Interviewer: The target is a hexosyltransferase from Ixodes: MFFIHSAAGHQVHRKVIRQFVGNAALSTAHDWTTVFFVGISKNRTASRAVQDEATKYGDVVILPYEDTYRNLTYKFVYGMKWTLEFCPSVKYIVKFDDDMVANLVRVVRYLRRLRASPGSEIHCYVWNRKTVHRETESPWYLPSDVYPRDTFPDYCSGRAIFFKSEALRRLYSASFCLPFHGIDDVYVTGDAALWAKDHWSGKGELTIAMLRCI

The starting minibinder is: MSLAERLLDAEELDDDLFDAAIDEIERLFAKRKKDPDAETDPGELLALLLAIQYLDPDIDVDFPDDDDDGGGGIYSPEEAYEALRARRRARR

Structure prediction before any mutation:
């Protein structure tokens, strides 16, 4: 399943991705589904356009939250919920942002590697021990009363994340066990992954593996 | 007919179409660099890059040191553009 984070106003990006990544012949040949996860726009014209697009193509999921940068964590968590509810047979998730380029031959090759990996492994570009942003001017600002630690756990860059259905279920469940914050890739692949690792003894640990060496 | 539409209709990526596509991508990146605050149509750039990757999947992003399969096949527009520049040099 291609799990695509899209902004409400990015209809052109979705059209292009639908044509090349969501290509009907390739999707049938590989048994793929492409889904765009979009929040609610305050702009009524944009909101109607997304609703019309969803009706026309059937590949847009409009999630129950306002589509803002500070609400990206809701997009990720609600997207996982939707996937677990409506796609229970999904085996592989390829999450990427709607401004990314895909080489589908290379993606298919990587999915074979992911298939051989433990279901608890999350494959991405890993950020190690990044400092929490305490500057009020930062778009990633987190005050110490919201996030007491001075460094983030290791987390995935949100650009591209490859994982299996086991990791999907565990990340979603863990996301309700922590104080909420608006930095989605840190929240889901860092904080939730760490919580699941610490509290789910006797099962394979959720781990983050680099998509590339180094 | 736009260049992206010509790529969509193409069965193969011949040298003339490839050179035209990479020249347009260079123009769009140069426009972005000259005015980084300007709203560039990111859909046009994305369309060209995706169309080329669809027609020629052998164009890879080359990551130095210990690459086994590359970056899983998902790249930034900048990374994809650098791969195209490398391929153009190799074709000559």
């Amino acid at each position: 399943m291609f799990f695509i984070h899209s902004a409400a106003g990015h209809q052109v990006h979705r059209k292009v991705i639908r044509q090349f990544v969501g290509n009907a012949a390739l999707s049938t040949a590989h048994d793929w589904t492409t889904v765009f996860f979009v929040g609610i726009s305050k702009n009524r014209t944009a909101s109607r356009a997304v609703q019309d697009e969803a009706t026309k193509y059937g590949d847009v999921v409009i999630l129950p939250y306002e589509d803002t940068y500070r609400n990206l964590t809701y997009k990720f968590v609600y997207g996982m919920k939707w996937t677990l509810e409506f796609c229970p047979s999904v085996k592989y998730i390829v999450k990427f942002d709607d401004d990314m380029v895909a080489n589908l031959v290379r993606v298919v090759r990587y999915l074979r590697r992911l298939r051989a990996s433990p279901g608890s492994e999350i494959h991405c570009y890993v950020w190690n021990r990044k400092t929490v942003h305490r500057e009020t001017e930062s778009p990633w600002y987190l005050p110490s009363d919201v996030y007491p630690r001075d460094t983030f756990p290791d987390y995935c860059s949100g650009r591209a994340i490859f994982f299996k259905s086991e990791a999907l279920r565990r990340l979603y469940s863990a996301s309700f066990c922590l104080p909420f914050h608006g930095i989605d890739d840190v929240y889901v692949t860092g904080d939730a992954a760490l919580w699941a690792k610490d509290h789910w003894s006797g099962k394979g640990e959720l781990t983050i593996a680099m998509l590339r060496c180094i | 007919m736009s260049l992206a539409e010509r790529l969509l209709d193409a069965e193969e990526l011949d040298d003339d179409l490839f050179d035209a596509a990479i020249d347009e991508i260079e123009r769009l990146f140069a426009k972005r660099k000259k005015d980084p605050d300007a709203e560039t149509d990111p859909g046009e750039l994305l369309a060209l890059l995706l169309a080329i990757q669809y027609l020629d999947p052998d164009i890879d992003v080359d990551f130095p040191d210990d690459d086994d399969d590359g970056g899983g096949g998902i790249y930034s527009p900048e990374e994809a553009y650098e791969a195209l520049r490398a391929r153009r040099r190799a074709r000559r």

Designer: Every structure and binding outcome here is predicted by modelling, not measured.

Interviewer: The first trial changes the binder's Gly43 to Val and Ser76 to Thr, loop residues that only graze the target. How would you describe the impact on binding?

Designer: Negligible, most likely, so the starting design remains the current lead. Thr76 packs on the target's Met100, but the pose shifts and the binder's Leu8 loses its contacts.

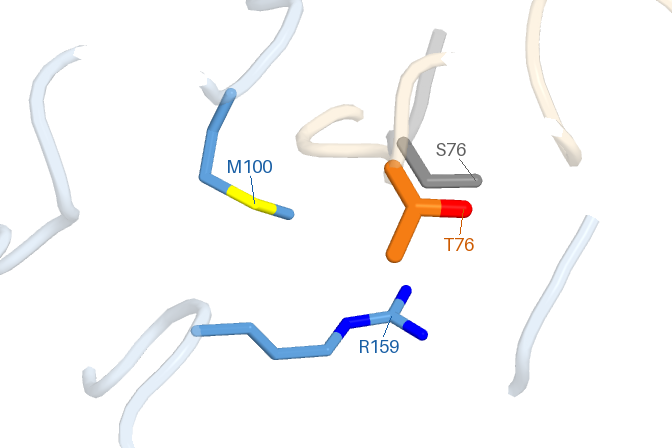
Ser76 to Thr near the target's Met100 and Arg159, with the old side chain gray, the new orange and target residues blue. The close-ups each come from a single predicted structure, whose polar contacts are dashed; some don't hold up in repeat predictions, and the text doesn't count them.

Interviewer: Give me a call on Phe18 to Leu, Pro42 to Glu and Gly71 to Ser, all with little or no target contact: keep, cut or indifferent?

Designer: Indifferent; predicted binding is flat. Ser71 gains a backbone hydrogen bond with the target's Arg212, while Ile59 loses one to the target's Asn103.

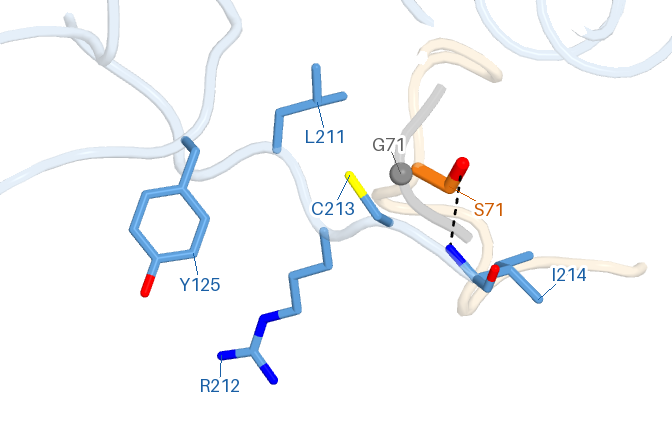
Gly71 to Ser near the target's Leu211, Arg212 and Cys213.

Interviewer: Do Pro57 to Leu, Asp66 to Trp and Ala80 to Met weaken or strengthen the grip? Pro57 meets the target's Asn103 and Val105, Ala80 its Val101, and Asp66 nothing steadily.

Designer: They weaken it greatly in the prediction, leaving no reliable pose. Added bulk may be responsible, but no single change can be blamed.

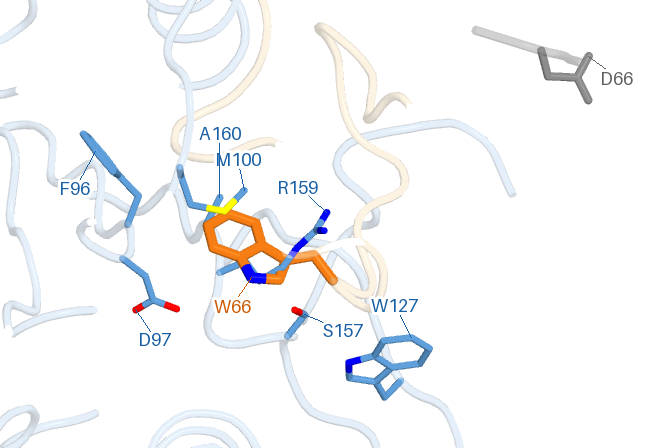
Asp66 to Trp, overlaid on the earlier pose, near the target's Phe96, Trp127 and Arg159.

Interviewer: Could Glu39 to Leu and Leu50 to Tyr boost binding? Glu39 has no steady partner; Leu50 sits against the target's Val16, Ile17, Phe20, Val101 and Ala102.

Designer: No, binding likely stays level. Tyr50 keeps those contacts and hydrogen-bonds to the target's backbone at Met100 and Ala102, though other contacts slip. This greasy patch apparently has room for a ring.

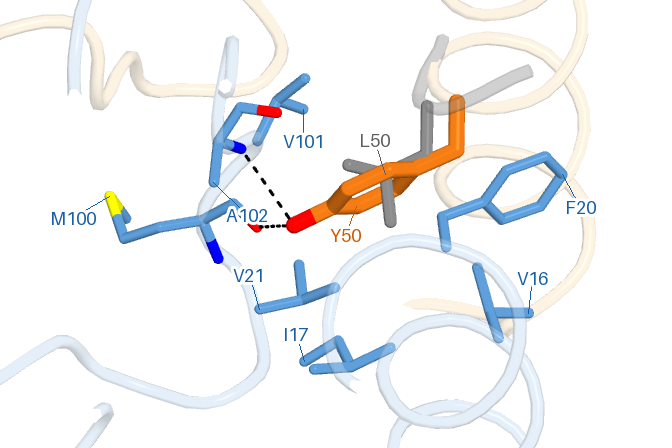
Leu50 to Tyr among the target's Phe20, Met100 and Ala102.

Interviewer: Leu49 touches the target's Val101, and Ile74 nestles among its Phe96, Met100, Ala102, Val107, Ala160 and Phe162. True or false: Leu49 to Ile, Ile74 to Phe and Ser76 to Trp would outperform the current lead.

Designer: False; the variant is predicted to do far worse, with no trustworthy pose. Perhaps the rings crowd a snug site, or Ile49 fits poorly.

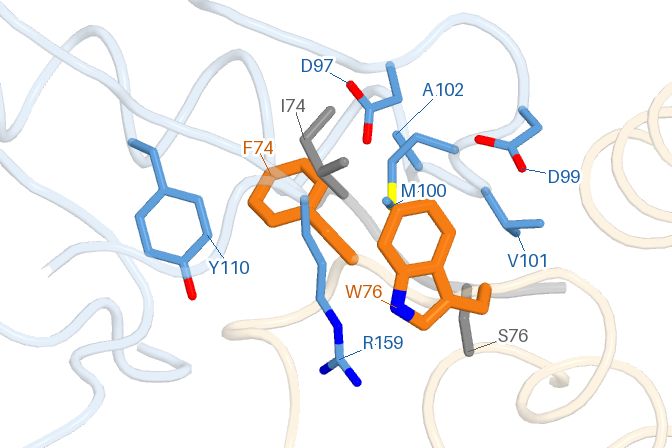
Ile74 to Phe and Ser76 to Trp near the target's Met100, Val101 and Arg159.

Interviewer: Is a variant with Tyr54 to Val and Pro77 to Ile worse than the current lead? Tyr54 rests on the target's Phe20, and Pro77 skims its Asp99 and Val101.

Designer: Yes, far worse in the model, with no dependable placement. Valine may be too short to cover Phe20, though the changes come together.

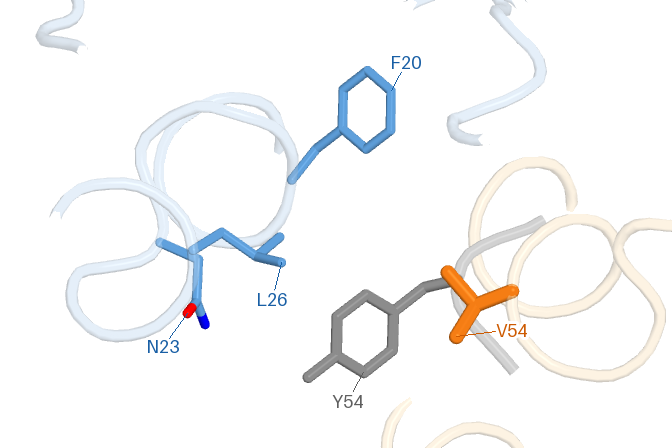
Tyr54 to Val beside the target's Phe20, Asn23 and Leu26.

Interviewer: What is the impact of Leu49 to Gln, Gly73 to Asp and Ser76 to Leu? Gly73 shares a backbone hydrogen bond with the target's Asn103.

Designer: Strongly negative, most likely; no convincing complex forms. Losing leucine's fit against the target's Val101 is one possible cause among the three changes.

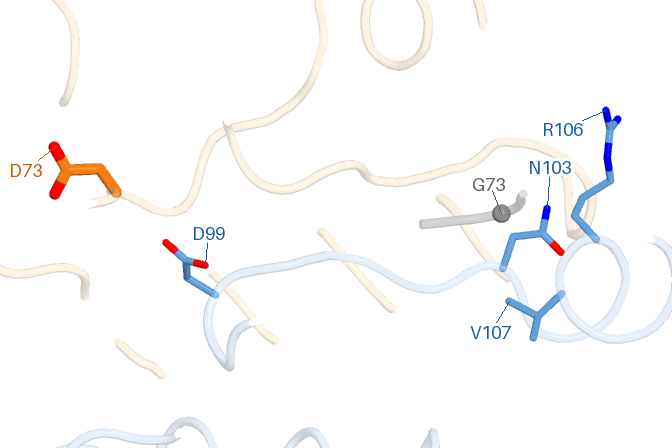
Gly73 to Asp, overlaid on the earlier pose, near the target's Asn103 and Arg106.

Interviewer: Keep, cut or indifferent on Leu50 to Arg, Ala51 to Tyr and Ala80 to Ser? Leu50 and Ala51 both contact the target's Phe20, and Ala80 its Val101.

Designer: Cut; predicted binding worsens sharply, and the pose is uncertain. Burying a charge in a hydrophobic patch is a plausible cost.

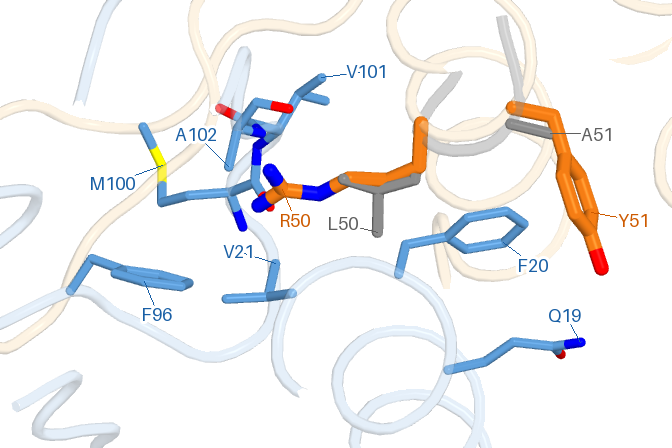
Leu50 to Arg and Ala51 to Tyr, overlaid on the earlier pose, near the target's Phe20 and Val101.

Interviewer: Does Tyr54 to Arg, replacing the ring on the target's Phe20, weaken or strengthen the grip alongside Pro77 to Ile?

Designer: It weakens it, by prediction. Arg54 finds no steady partner, and Ile77 still only skims the surface, suggesting that the lost ring matters.

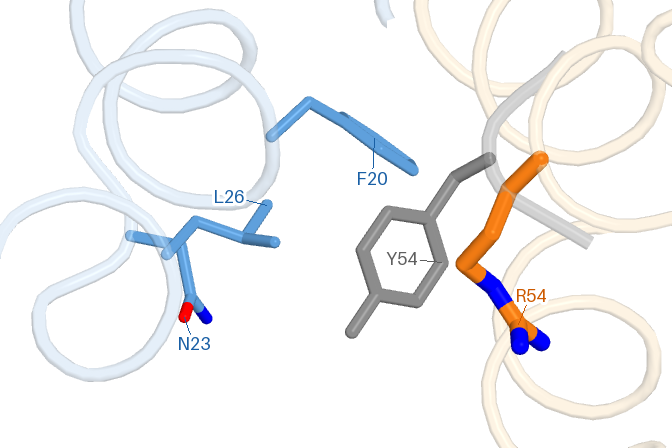
Tyr54 to Arg near the target's Phe20 and Leu26.

Interviewer: Could Leu8 to Pro, Leu46 to Met and Gly73 to Leu boost binding? Leu8 lies on the target's Gln19 and Phe20, and Leu46 on its His13, Ile17 and Asp99.

Designer: No, they likely reduce it. Leu73 keeps its backbone bond and adds packing, including on the target's Tyr110 and Phe162. But the pose shifts, Pro8 loses contact, and Met46 moves to the target's Val16 and Phe20. Proline may disturb the first helix.

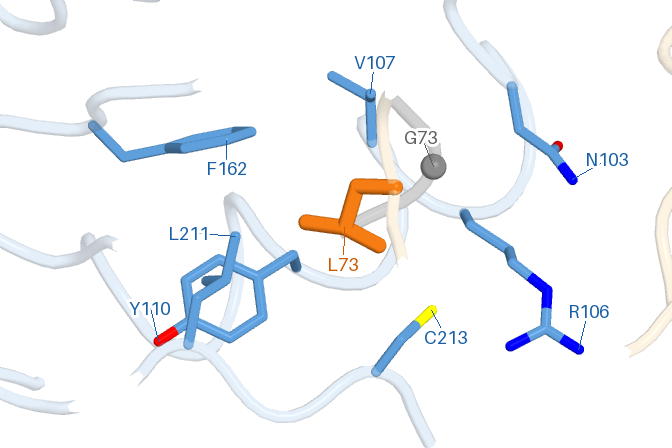
Gly73 to Leu among the target's Asn103, Tyr110 and Phe162.

Interviewer: True or false: Leu50 to Lys, Tyr54 to Phe and Pro77 to Tyr would outperform the current lead. The first two positions share the target's Phe20.

Designer: False; the prediction is far worse, without a credible pose. A charge at position 50 is again suspect, though not isolated.

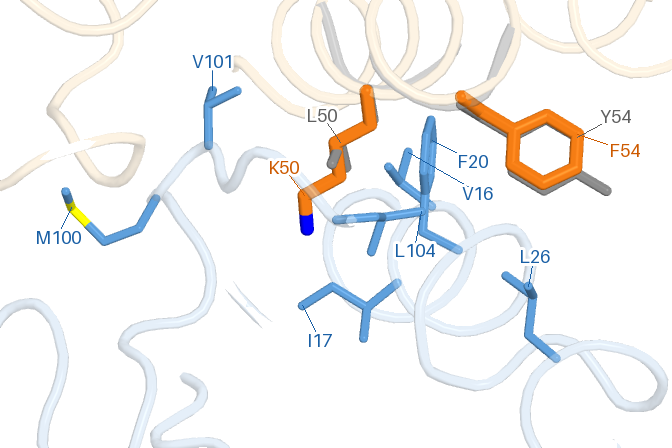
Leu50 to Lys and Tyr54 to Phe near the target's Ile17, Phe20 and Val101.

Interviewer: Is a variant with Gln53 to Val, Gly71 to Ser and Pro77 to Leu worse? Gln53 hydrogen-bonds to and lies against the target's Asn103.

Designer: No, it is predicted to be better, and becomes the current lead. Val53 gives up the hydrogen bond but packs on the target's Val101 and Asn103, plausibly extending the hydrophobic face. Ile74 gains a backbone bond to the target's Arg159, while Ser71 and Leu77 make only glancing contact. The credit can't be divided.

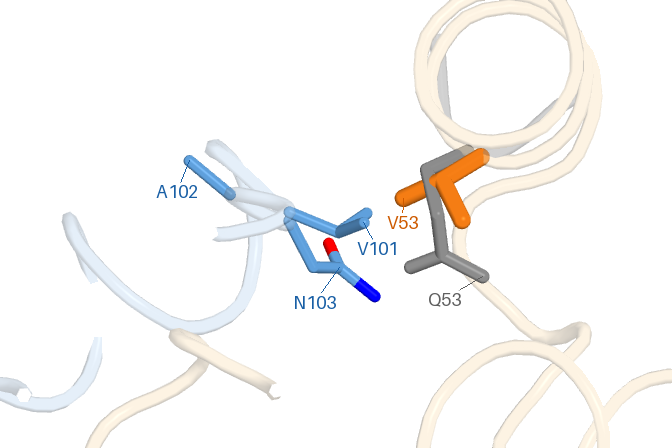
Gln53 to Val beside the target's Val101, Ala102 and Asn103.

Interviewer: How would you describe the impact of Leu49 to Ala and Asp66 to Glu? Leu49 covers the target's Val101, and Asp66 now brushes its Arg109.

Designer: Very negative, most likely, with no reliable pose. Every variant replacing Leu49 has fared this way, hinting that its shape matters, although each carries other changes.

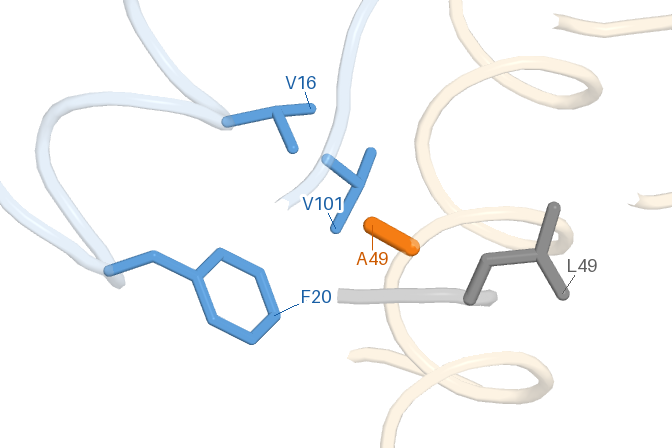
Leu49 to Ala near the target's Val16, Phe20 and Val101.

Interviewer: Your call on Leu8 to Arg and Pro64 to Gly? Leu8 meets the target's Gln19 and Phe20; Pro64 has no steady partner.

Designer: Cut; modelled binding worsens. Arg8 only grazes Gln19, and Leu50 loses the target's Val16 and Ile17. Leucine may help seat the helices, or glycine may loosen the loop.

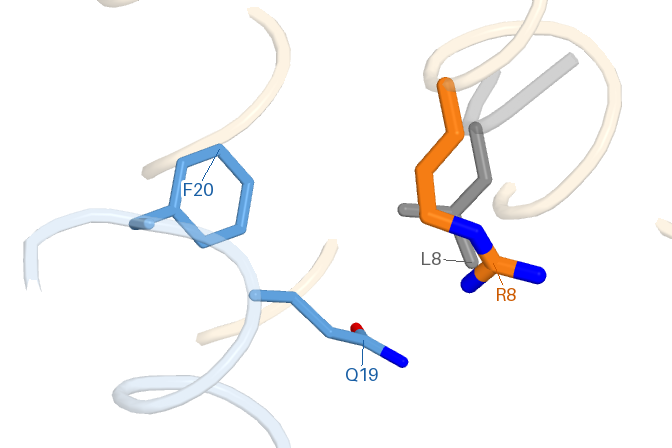
Leu8 to Arg beside the target's Gln19 and Phe20.

Interviewer: Do Asp67 to Gln, Asp69 to Glu and Glu79 to Gly weaken or strengthen the grip? Only Glu79 has a steady contact, a salt bridge with the target's Arg159.

Designer: They weaken it greatly, in the prediction. Glu69 takes over the bridge and hydrogen-bonds to the target's Ser157, but Gly79 has no partner and Ile74 loses its bond to Arg159. A bridge from a loop may be a poor substitute, and glycine may destabilize the helix.

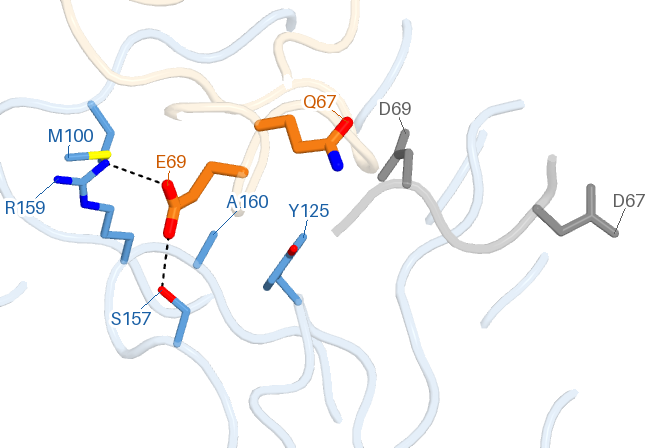
Asp69 to Glu and Asp67 to Gln near the target's Tyr125, Ser157 and Arg159, with the old binder overlaid on the new pose.

Interviewer: Could Ala47 to Ile and Leu77 to Val boost binding? Ala47 touches the target's Val16, and Leu77 skims its Asp99 and Val101.

Designer: No, binding likely stays level. Ile47 also reaches the target's Val12, but losses elsewhere may offset that.

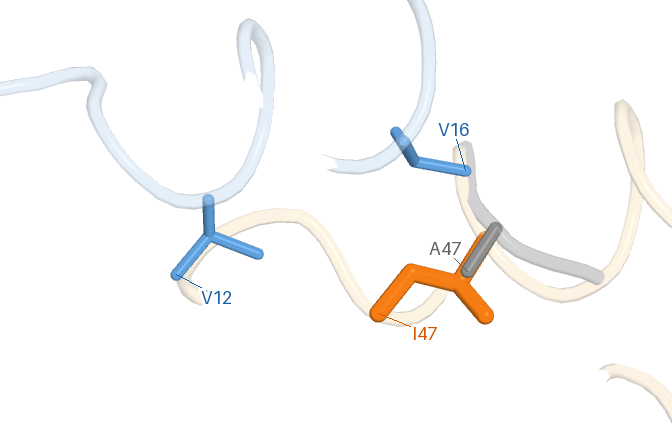
Ala47 to Ile beside the target's Val12 and Val16.

Interviewer: True or false: Asp68 to Glu and Ser76 to Thr would outperform the current lead. Asp68 brushes the target's Arg113, and Ser76 its Met100, Val101 and Arg159.

Designer: True, by prediction, and both are carried forward. Thr76 packs on Met100, probably through its extra methyl, while Glu68 has no steady contact. Thr76 also appeared in the first trial's tie, so these contacts don't fully explain the gain.

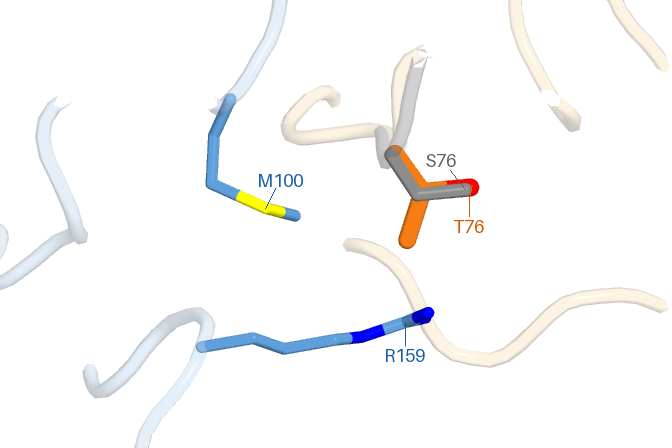
Ser76 to Thr beside the target's Met100 and Arg159.

Interviewer: Which design is best overall?

Designer: That one, combining Val53, Glu68, Ser71, Thr76 and Leu77. It is predicted to bind far better than the start, with a confidently modelled interface: MSLAERLLDAEELDDDLFDAAIDEIERLFAKRKKDPDAETDPGELLALLLAIVYLDPDIDVDFPDDDEDGSGGIYTLEEAYEALRARRRARR

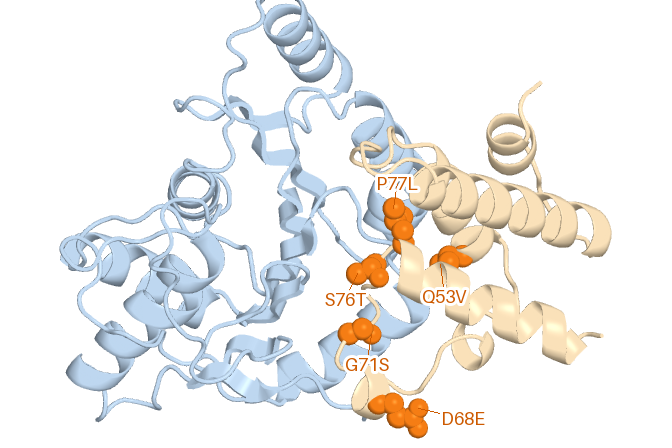
The final complex, with the target pale blue, the binder pale orange and the changed side chains as orange spheres.

Interviewer: What does this target want from a binder?

Designer: The predictions favor a hydrophobic face over the target's Val16, Ile17, Phe20 and Val101: leucines at binder positions 8, 46 and 49, leucine or tyrosine at 50, valine at 53 and tyrosine at 54. In the loop, they favor Ile74 in its hydrophobic pocket, Thr76 on the target's Met100, and backbone bonds from Gly73 and Tyr75 to the target's Asn103 and Val101. Acidic residues at binder positions 60, 66 and 79 pair with the target's Arg106, Arg109 and Arg159.

With the caution that the changes always come in groups, the predictions argue against charges at binder positions 8, 50 and 54, replacing Leu49 or Glu79, and bulky side chains at 76 or 80.